Interviewer: What is the target?

Designer: A bacterial protein containing a TnsA endonuclease N-terminal domain. Its partner here is a 65-residue helical minibinder.

Interviewer: The target sequence is: MMERLEADPMVRKWMKRHGITIPWIDGQKHQRRYVPDFFVEYVDGRKVMIEVKDPSRLDSNDVLRKRKAAEMWCRQRGIEYMLATM

The starting binder is: QSFRESVISMIRDFINSGGKDSKLAKRVFKRFRSKNPGVEKLDDLSEEQAAELLYEFQDALDALD

A model of the two together, with the target as the first chain:
């Protein structure tokens, strides 16, 4: 992913340590915090939060709940949330 | 910033956003208040109540699709 972002001329900047933590509640009602993999700003002003999929992790319920919380957080801020493959 | 504070900030932004998202958020919070006497504003939420409200919001927002 980092190599793709570095190569993209439309990417103004990207960060892994972006300081954003998103609260979410899992299927067992535990309080969780989620830090998306990348925050990207494009030259046209678009802001994108990218999560790189990890096929070795989690049941689909918790993955879905985490994604919904991230989409909720992003929607209010005009940020696009994206799931990406390696 | 605590988990409670993060949740309150996020839900407040949704309530203030206008349109369908704001209407749904207000409806969910109004229903939550009817079930939780003593909660009038988001700042009244306990840590546990904030978690419960966020859980309900996550389910309700899925229904907008």
């Amino acid at each position: 992913m980092m190599e793709r972002l570095e190569a993209d001329p439309m990417v103004r900047k990207w960060m892994k340590r972006h300081g954003i933590t998103i609260p979410w509640i899992d299927g067992q009602k535990h309080q969780r915090r989620y830090v998306p993999d990348f925050f990207v700003e494009y030259v046209d002003g678009r802001k994108v939060m990218i999560e790189v999929k990890d096929p070795s992790r989690l049941d689909s319920n918790d993955v879905l709940r985490k994604r919904k919380a991230a989409e909720m957080w992003c929607r209010q801020r005009g940020i696009e949330y994206m799931l990406a493959t390696m | 910033q605590s988990f409670r504070e993060s949740v309150i900030s996020m839900i407040r932004d949704f309530i203030n956003s206008g349109g369908k998202d704001s209407k749904l958020a207000k409806r969910v919070f109004k229903r939550f208040r009817s079930k939780n006497p003593g909660v009038e504003k988001l700042d009244d939420l306990s840590e546990e109540q904030a978690a419960e409200l966020l859980y309900e919001f996550q389910d309700a927002l899925d229904a907008l699709d």

Where is the site?

Designer: It spans the target's strands and loop from I22 to R33, and a helical stretch from R65 to R77. Hydrophobic P23, I25, M72 and W73 lie among many basic residues. All structures and binding verdicts here come from computation, not measurement. Each mutant is compared with the reference, the best design so far.

Interviewer: True or false: F3Y+L61M is predicted to bind less tightly than the starting design.

Designer: False; it is predicted to bind more tightly and becomes the reference. In the binder's first helix, Y3 keeps phenylalanine's contacts with the target's P23, I25 and Q31, adds R32 and R33, and hydrogen-bonds to the backbone of W24 and R32. M61, in the third helix, meets the target's M72 as leucine did. The tyrosine hydroxyl is a plausible cause, but neither substitution is tested alone.

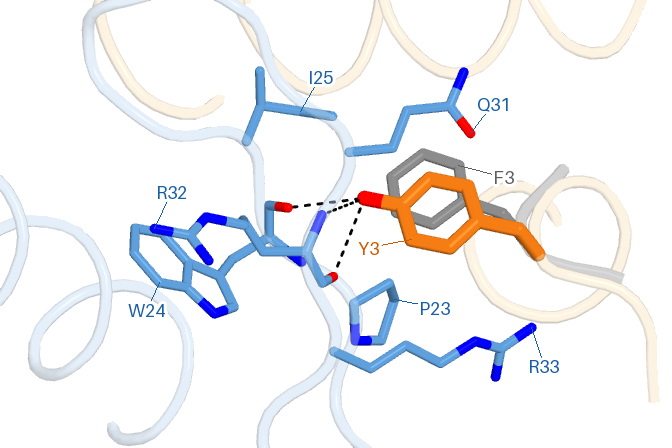
F3Y beside the target's P23, W24, I25 and Q31 to R33, with the old side chain gray, the new one orange and target residues blue. Each close-up shows one of several predicted models, with close polar atoms joined by dashes; some don't hold up in repeat predictions, and the text doesn't count them.

Interviewer: Does Y55F gain or lose predicted affinity?

Designer: It loses affinity in the model. On the binder's third helix, either ring rests against the target's I25, K29 and R65. The hydroxyl may suit those charged neighbours, but the contacts don't explain the loss.

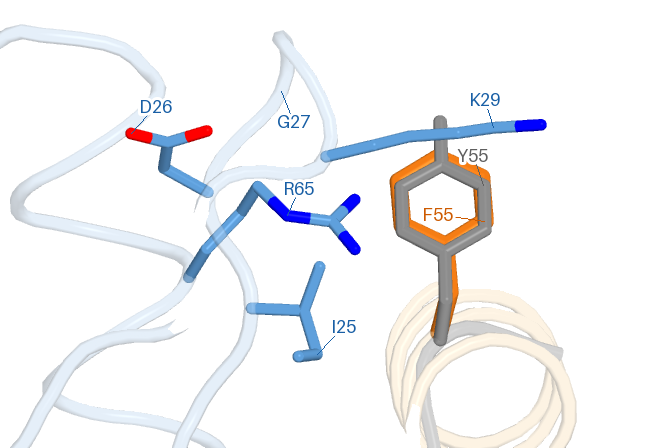
Y55F near the target's I25, K29 and R65.

Interviewer: Characterise the effect of F14Y.

Designer: Unfavourable: predicted binding suffers. This first-helix position touches the target's M72 and Q76 both before and after. Perhaps the added hydroxyl is partly buried without a partner.

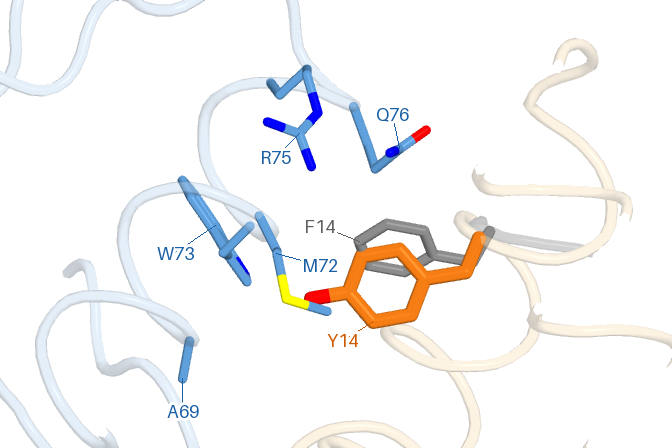
F14Y near the target's M72 and Q76.

Interviewer: True or false: Y55I weakens predicted binding.

Designer: True, by a wide margin. Isoleucine keeps the target's I25 but loses K29 and R65, while the binder's Y3 loses I25 and R32. New contacts from the binder's F14 and D62 don't compensate. Since phenylalanine costs less, both the ring's reach and its hydroxyl seem to matter.

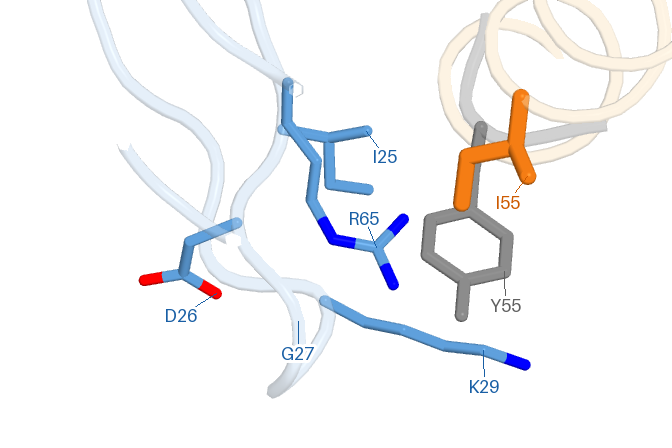
Y55I with the target's I25, K29 and R65.

Interviewer: Does D65L gain or lose affinity?

Designer: Neither; predicted affinity is roughly conserved, and the reference stays. In the binder's tail, leucine still touches the target's K68 but gives up aspartate's salt bridge. The binder's D62 forms one with K68 instead, which may offset the loss.

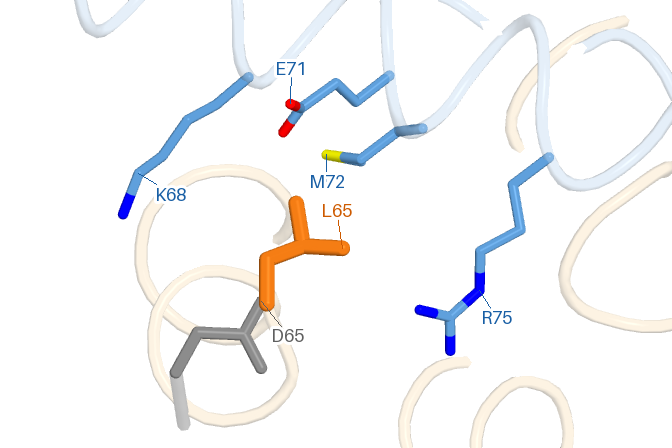
D65L near the target's K68 and E71.

Interviewer: How would you characterise M10E+D65Q?

Designer: Strongly unfavourable for predicted binding. The mutant has no reliable placement on the target. In the reference, the first helix's M10 lies against the target's P23 and W73, and D65 pairs with K68. Position 65 tolerates leucine, so I suspect the charge introduced on that hydrophobic patch, though the pair can't be separated.

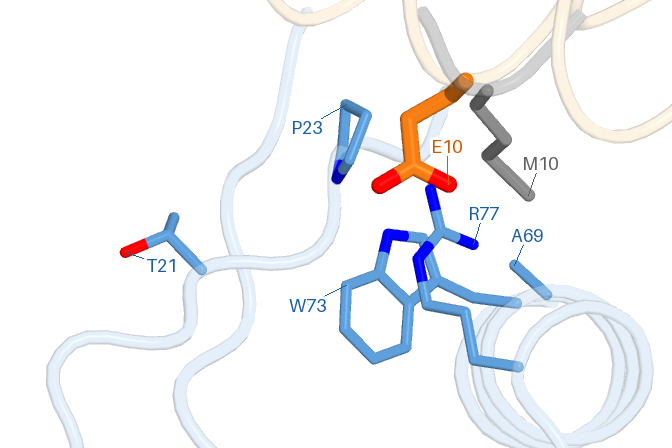
M10E near the target's P23 and W73, with the mutant laid onto the reference pose.

Interviewer: True or false: D13H binds less tightly in the model.

Designer: True; predicted binding is far weaker. The first helix's D13 forms a salt bridge with the target's R77, which histidine cannot replicate. The mutant's pose is too uncertain to show whether that loss or the ring itself is responsible.

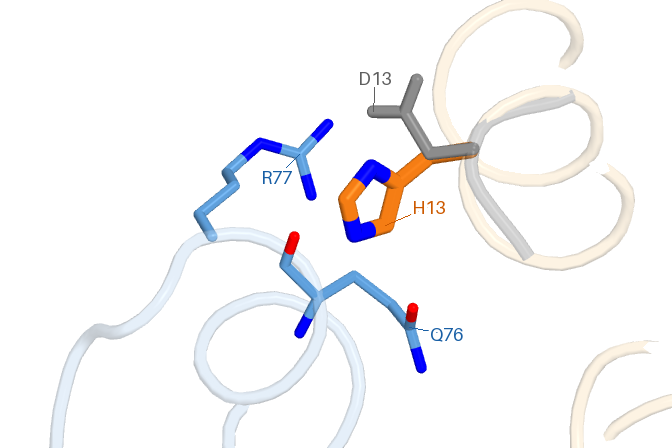
D13H near the target's Q76 and R77, superimposed on the reference pose.

Interviewer: Does L54F gain or lose?

Designer: It loses predicted affinity. From the third helix, both side chains contact the target's P23, W24 and I25, and the binder's M61 even gains a backbone hydrogen bond with K68. The contacts give no clear reason, though the ring may be too bulky here.

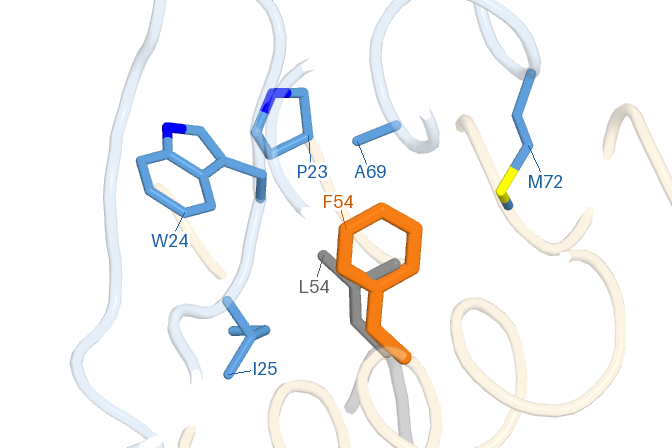
L54F against the target's P23, W24 and I25.

Interviewer: What is the effect of D21A?

Designer: Very unfavourable: modelled binding drops sharply. D21, on the binder's second helix, makes a salt bridge with the target's R75 and a hydrogen bond to Q76. Alanine holds no lasting contact, so the carboxylate probably anchors this edge.

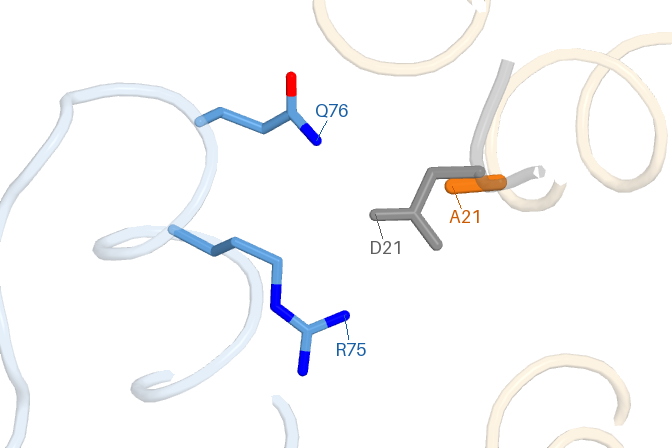
D21A beside the target's R75 and Q76.

Interviewer: True or false: Y3H lowers predicted affinity.

Designer: True, and greatly. Histidine keeps the target's P23 and Q31 and the bond to R32's backbone, but loses the bond to W24 and the packing against I25, R32 and R33. The smaller ring apparently cannot span the strand surface. The binder's D65 also comes near the like-charged E71.

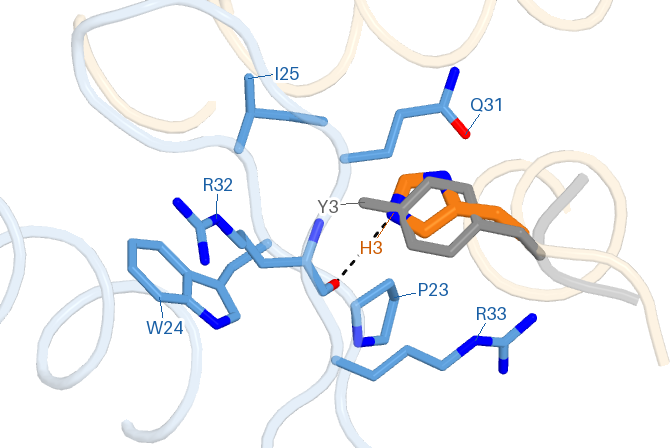
Y3H with the target's P23 to I25 and Q31 to R33.

Interviewer: Does V7Y+M10Q gain or lose affinity?

Designer: It loses a great deal in the prediction, and no dependable pose emerges. In the reference, the first helix's V7 and M10 both cover the target's P23, with M10 also reaching W73. Tyrosine could crowd this patch and glutamine could be too polar; either or both may be responsible.

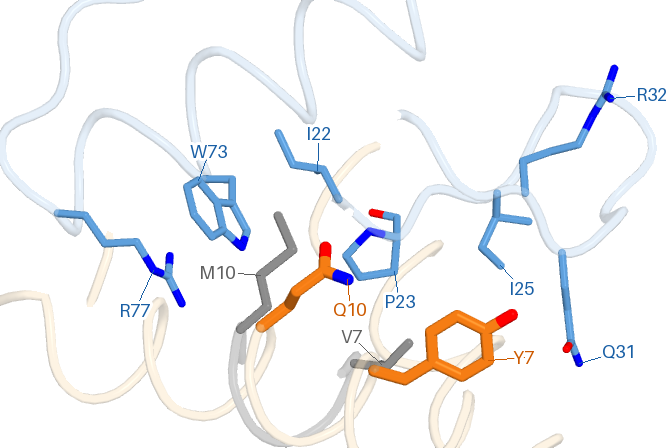
V7Y+M10Q near the target's P23 and W73, overlaid on the reference pose.

Interviewer: Characterise Y3H+M10L.

Designer: Unfavourable: predicted binding suffers badly. H3 sheds the same contacts as before, and L10 keeps the target's W73 but loses P23. Y3H alone already causes a large loss, so this says little about leucine.

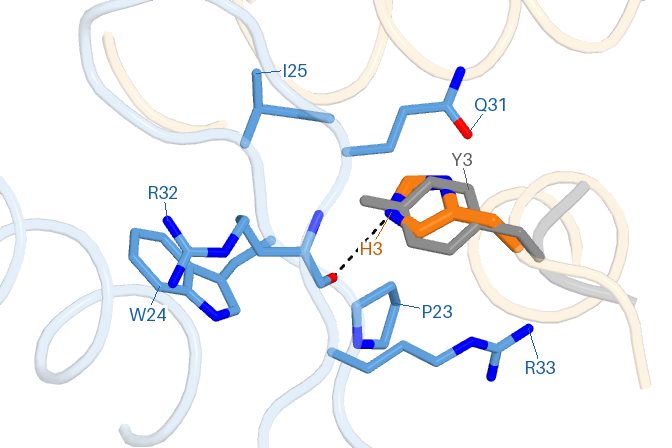
Y3H in the double mutant, near the target's P23, W24, Q31 and R32.

Interviewer: True or false: A51M is expected to bind less tightly.

Designer: True, much less tightly in the model. The third helix's A51 touches the target's Q31, and methionine adds I25. That added contact doesn't explain the loss; possibly the long side chain is hard to accommodate where the helix approaches the strands.

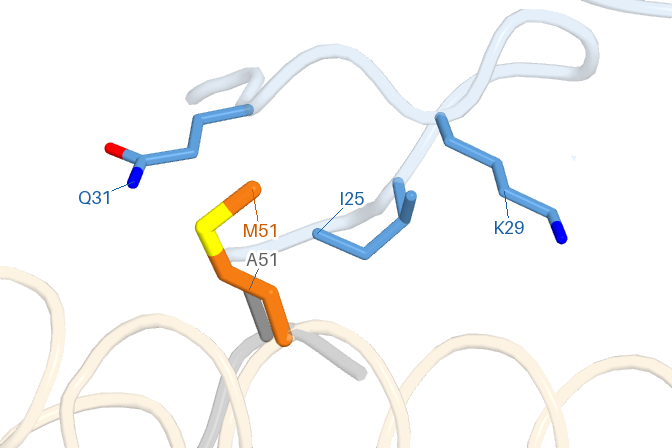
A51M beside the target's I25, K29 and Q31.

Interviewer: Does D13L gain or lose affinity?

Designer: It gains predicted affinity and becomes the reference. Leucine trades the salt bridge for packing against the target's R77, whose side chain has a nonpolar stretch. The charge is therefore dispensable, and histidine's poor result probably reflects its shape or polarity.

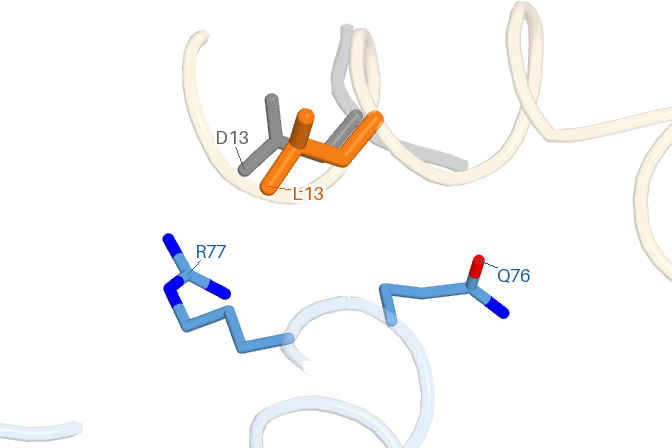
D13L beside the target's Q76 and R77.

Interviewer: What effect does A63L have?

Designer: A favourable one: predicted binding improves, and this is the new reference. Neither residue, late in the third helix, keeps contact with the target. Elsewhere, binder D21 gains packing with target R75, A51 with I25, and L54 with M72, while D65 loses its salt bridge to K68. The effect looks indirect, perhaps a shift in how the helices sit.

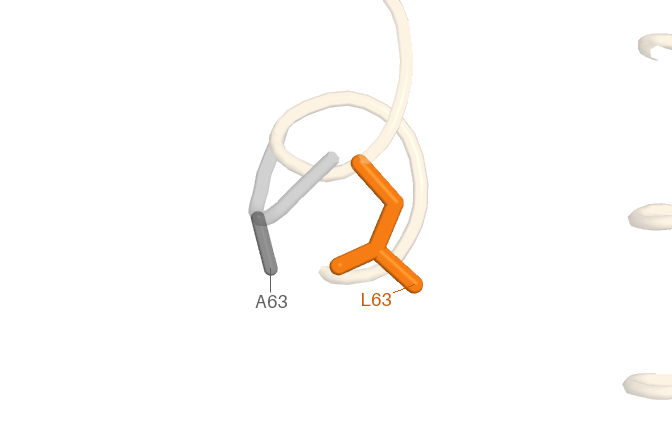
A63L with the old binder laid onto the new pose, and no target residue near enough to draw.

Interviewer: True or false: S17R weakens predicted binding.

Designer: True, severely. The first helix's S17 only grazes the target's Q76. Arginine lies against R75 and Q76 and hydrogen-bonds to R75's backbone, but puts positive charge beside positive charge. Although the binder's M10 and D65 gain interactions, S6 loses P23, L13 loses R77, and D21 loses its bond to Q76. Repulsion and crowding may be unsettling the interface.

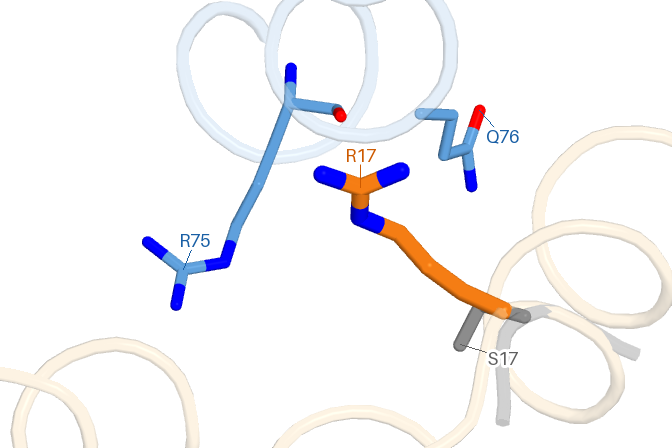
S17R beside the target's R75 and Q76.

Interviewer: Which design is best overall?

Designer: The one carrying F3Y+D13L+L61M+A63L. It has a confidently modelled interface and far better predicted binding than the start.

Its sequence is: QSYRESVISMIRLFINSGGKDSKLAKRVFKRFRSKNPGVEKLDDLSEEQAAELLYEFQDAMDLLD

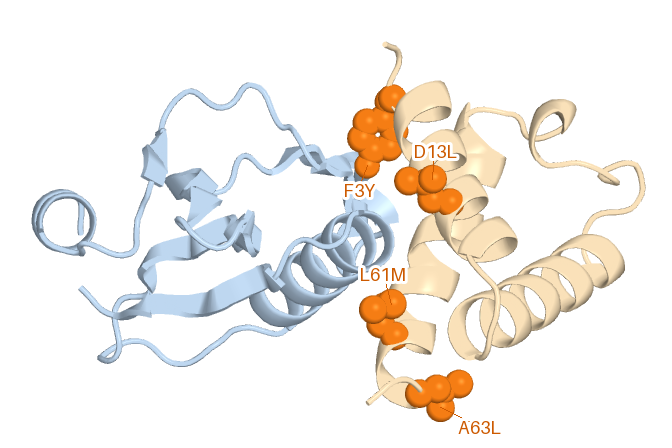
The final complex, with the target pale blue, the binder pale orange and the side chains changed from the start as orange spheres.

Interviewer: What does this target want from a binder?

Designer: The predictions favour tyrosine at binder position 3, to cover the target's strands and bond to their backbone, and at 55, to span I25, K29 and R65. They favour a hydrophobic centre of F14 and L54, probably with V7, M10 and M61, over the target's P23, I25, M72 and W73. Leucine suits 13, against R77, and also 63, away from the interface.

At the rim, they favour aspartate at 21, facing the target's R75. The binder's Q58 bonds to the target backbone, and D59 and D62 pair with R65 and K68, though these three are untested. Position 65 seems tolerant.

They disfavour extra bulk at 51 and 54, histidine at 3 or 13, a hydroxyl on the ring at 14, arginine at 17 and, less certainly, polar residues at 10.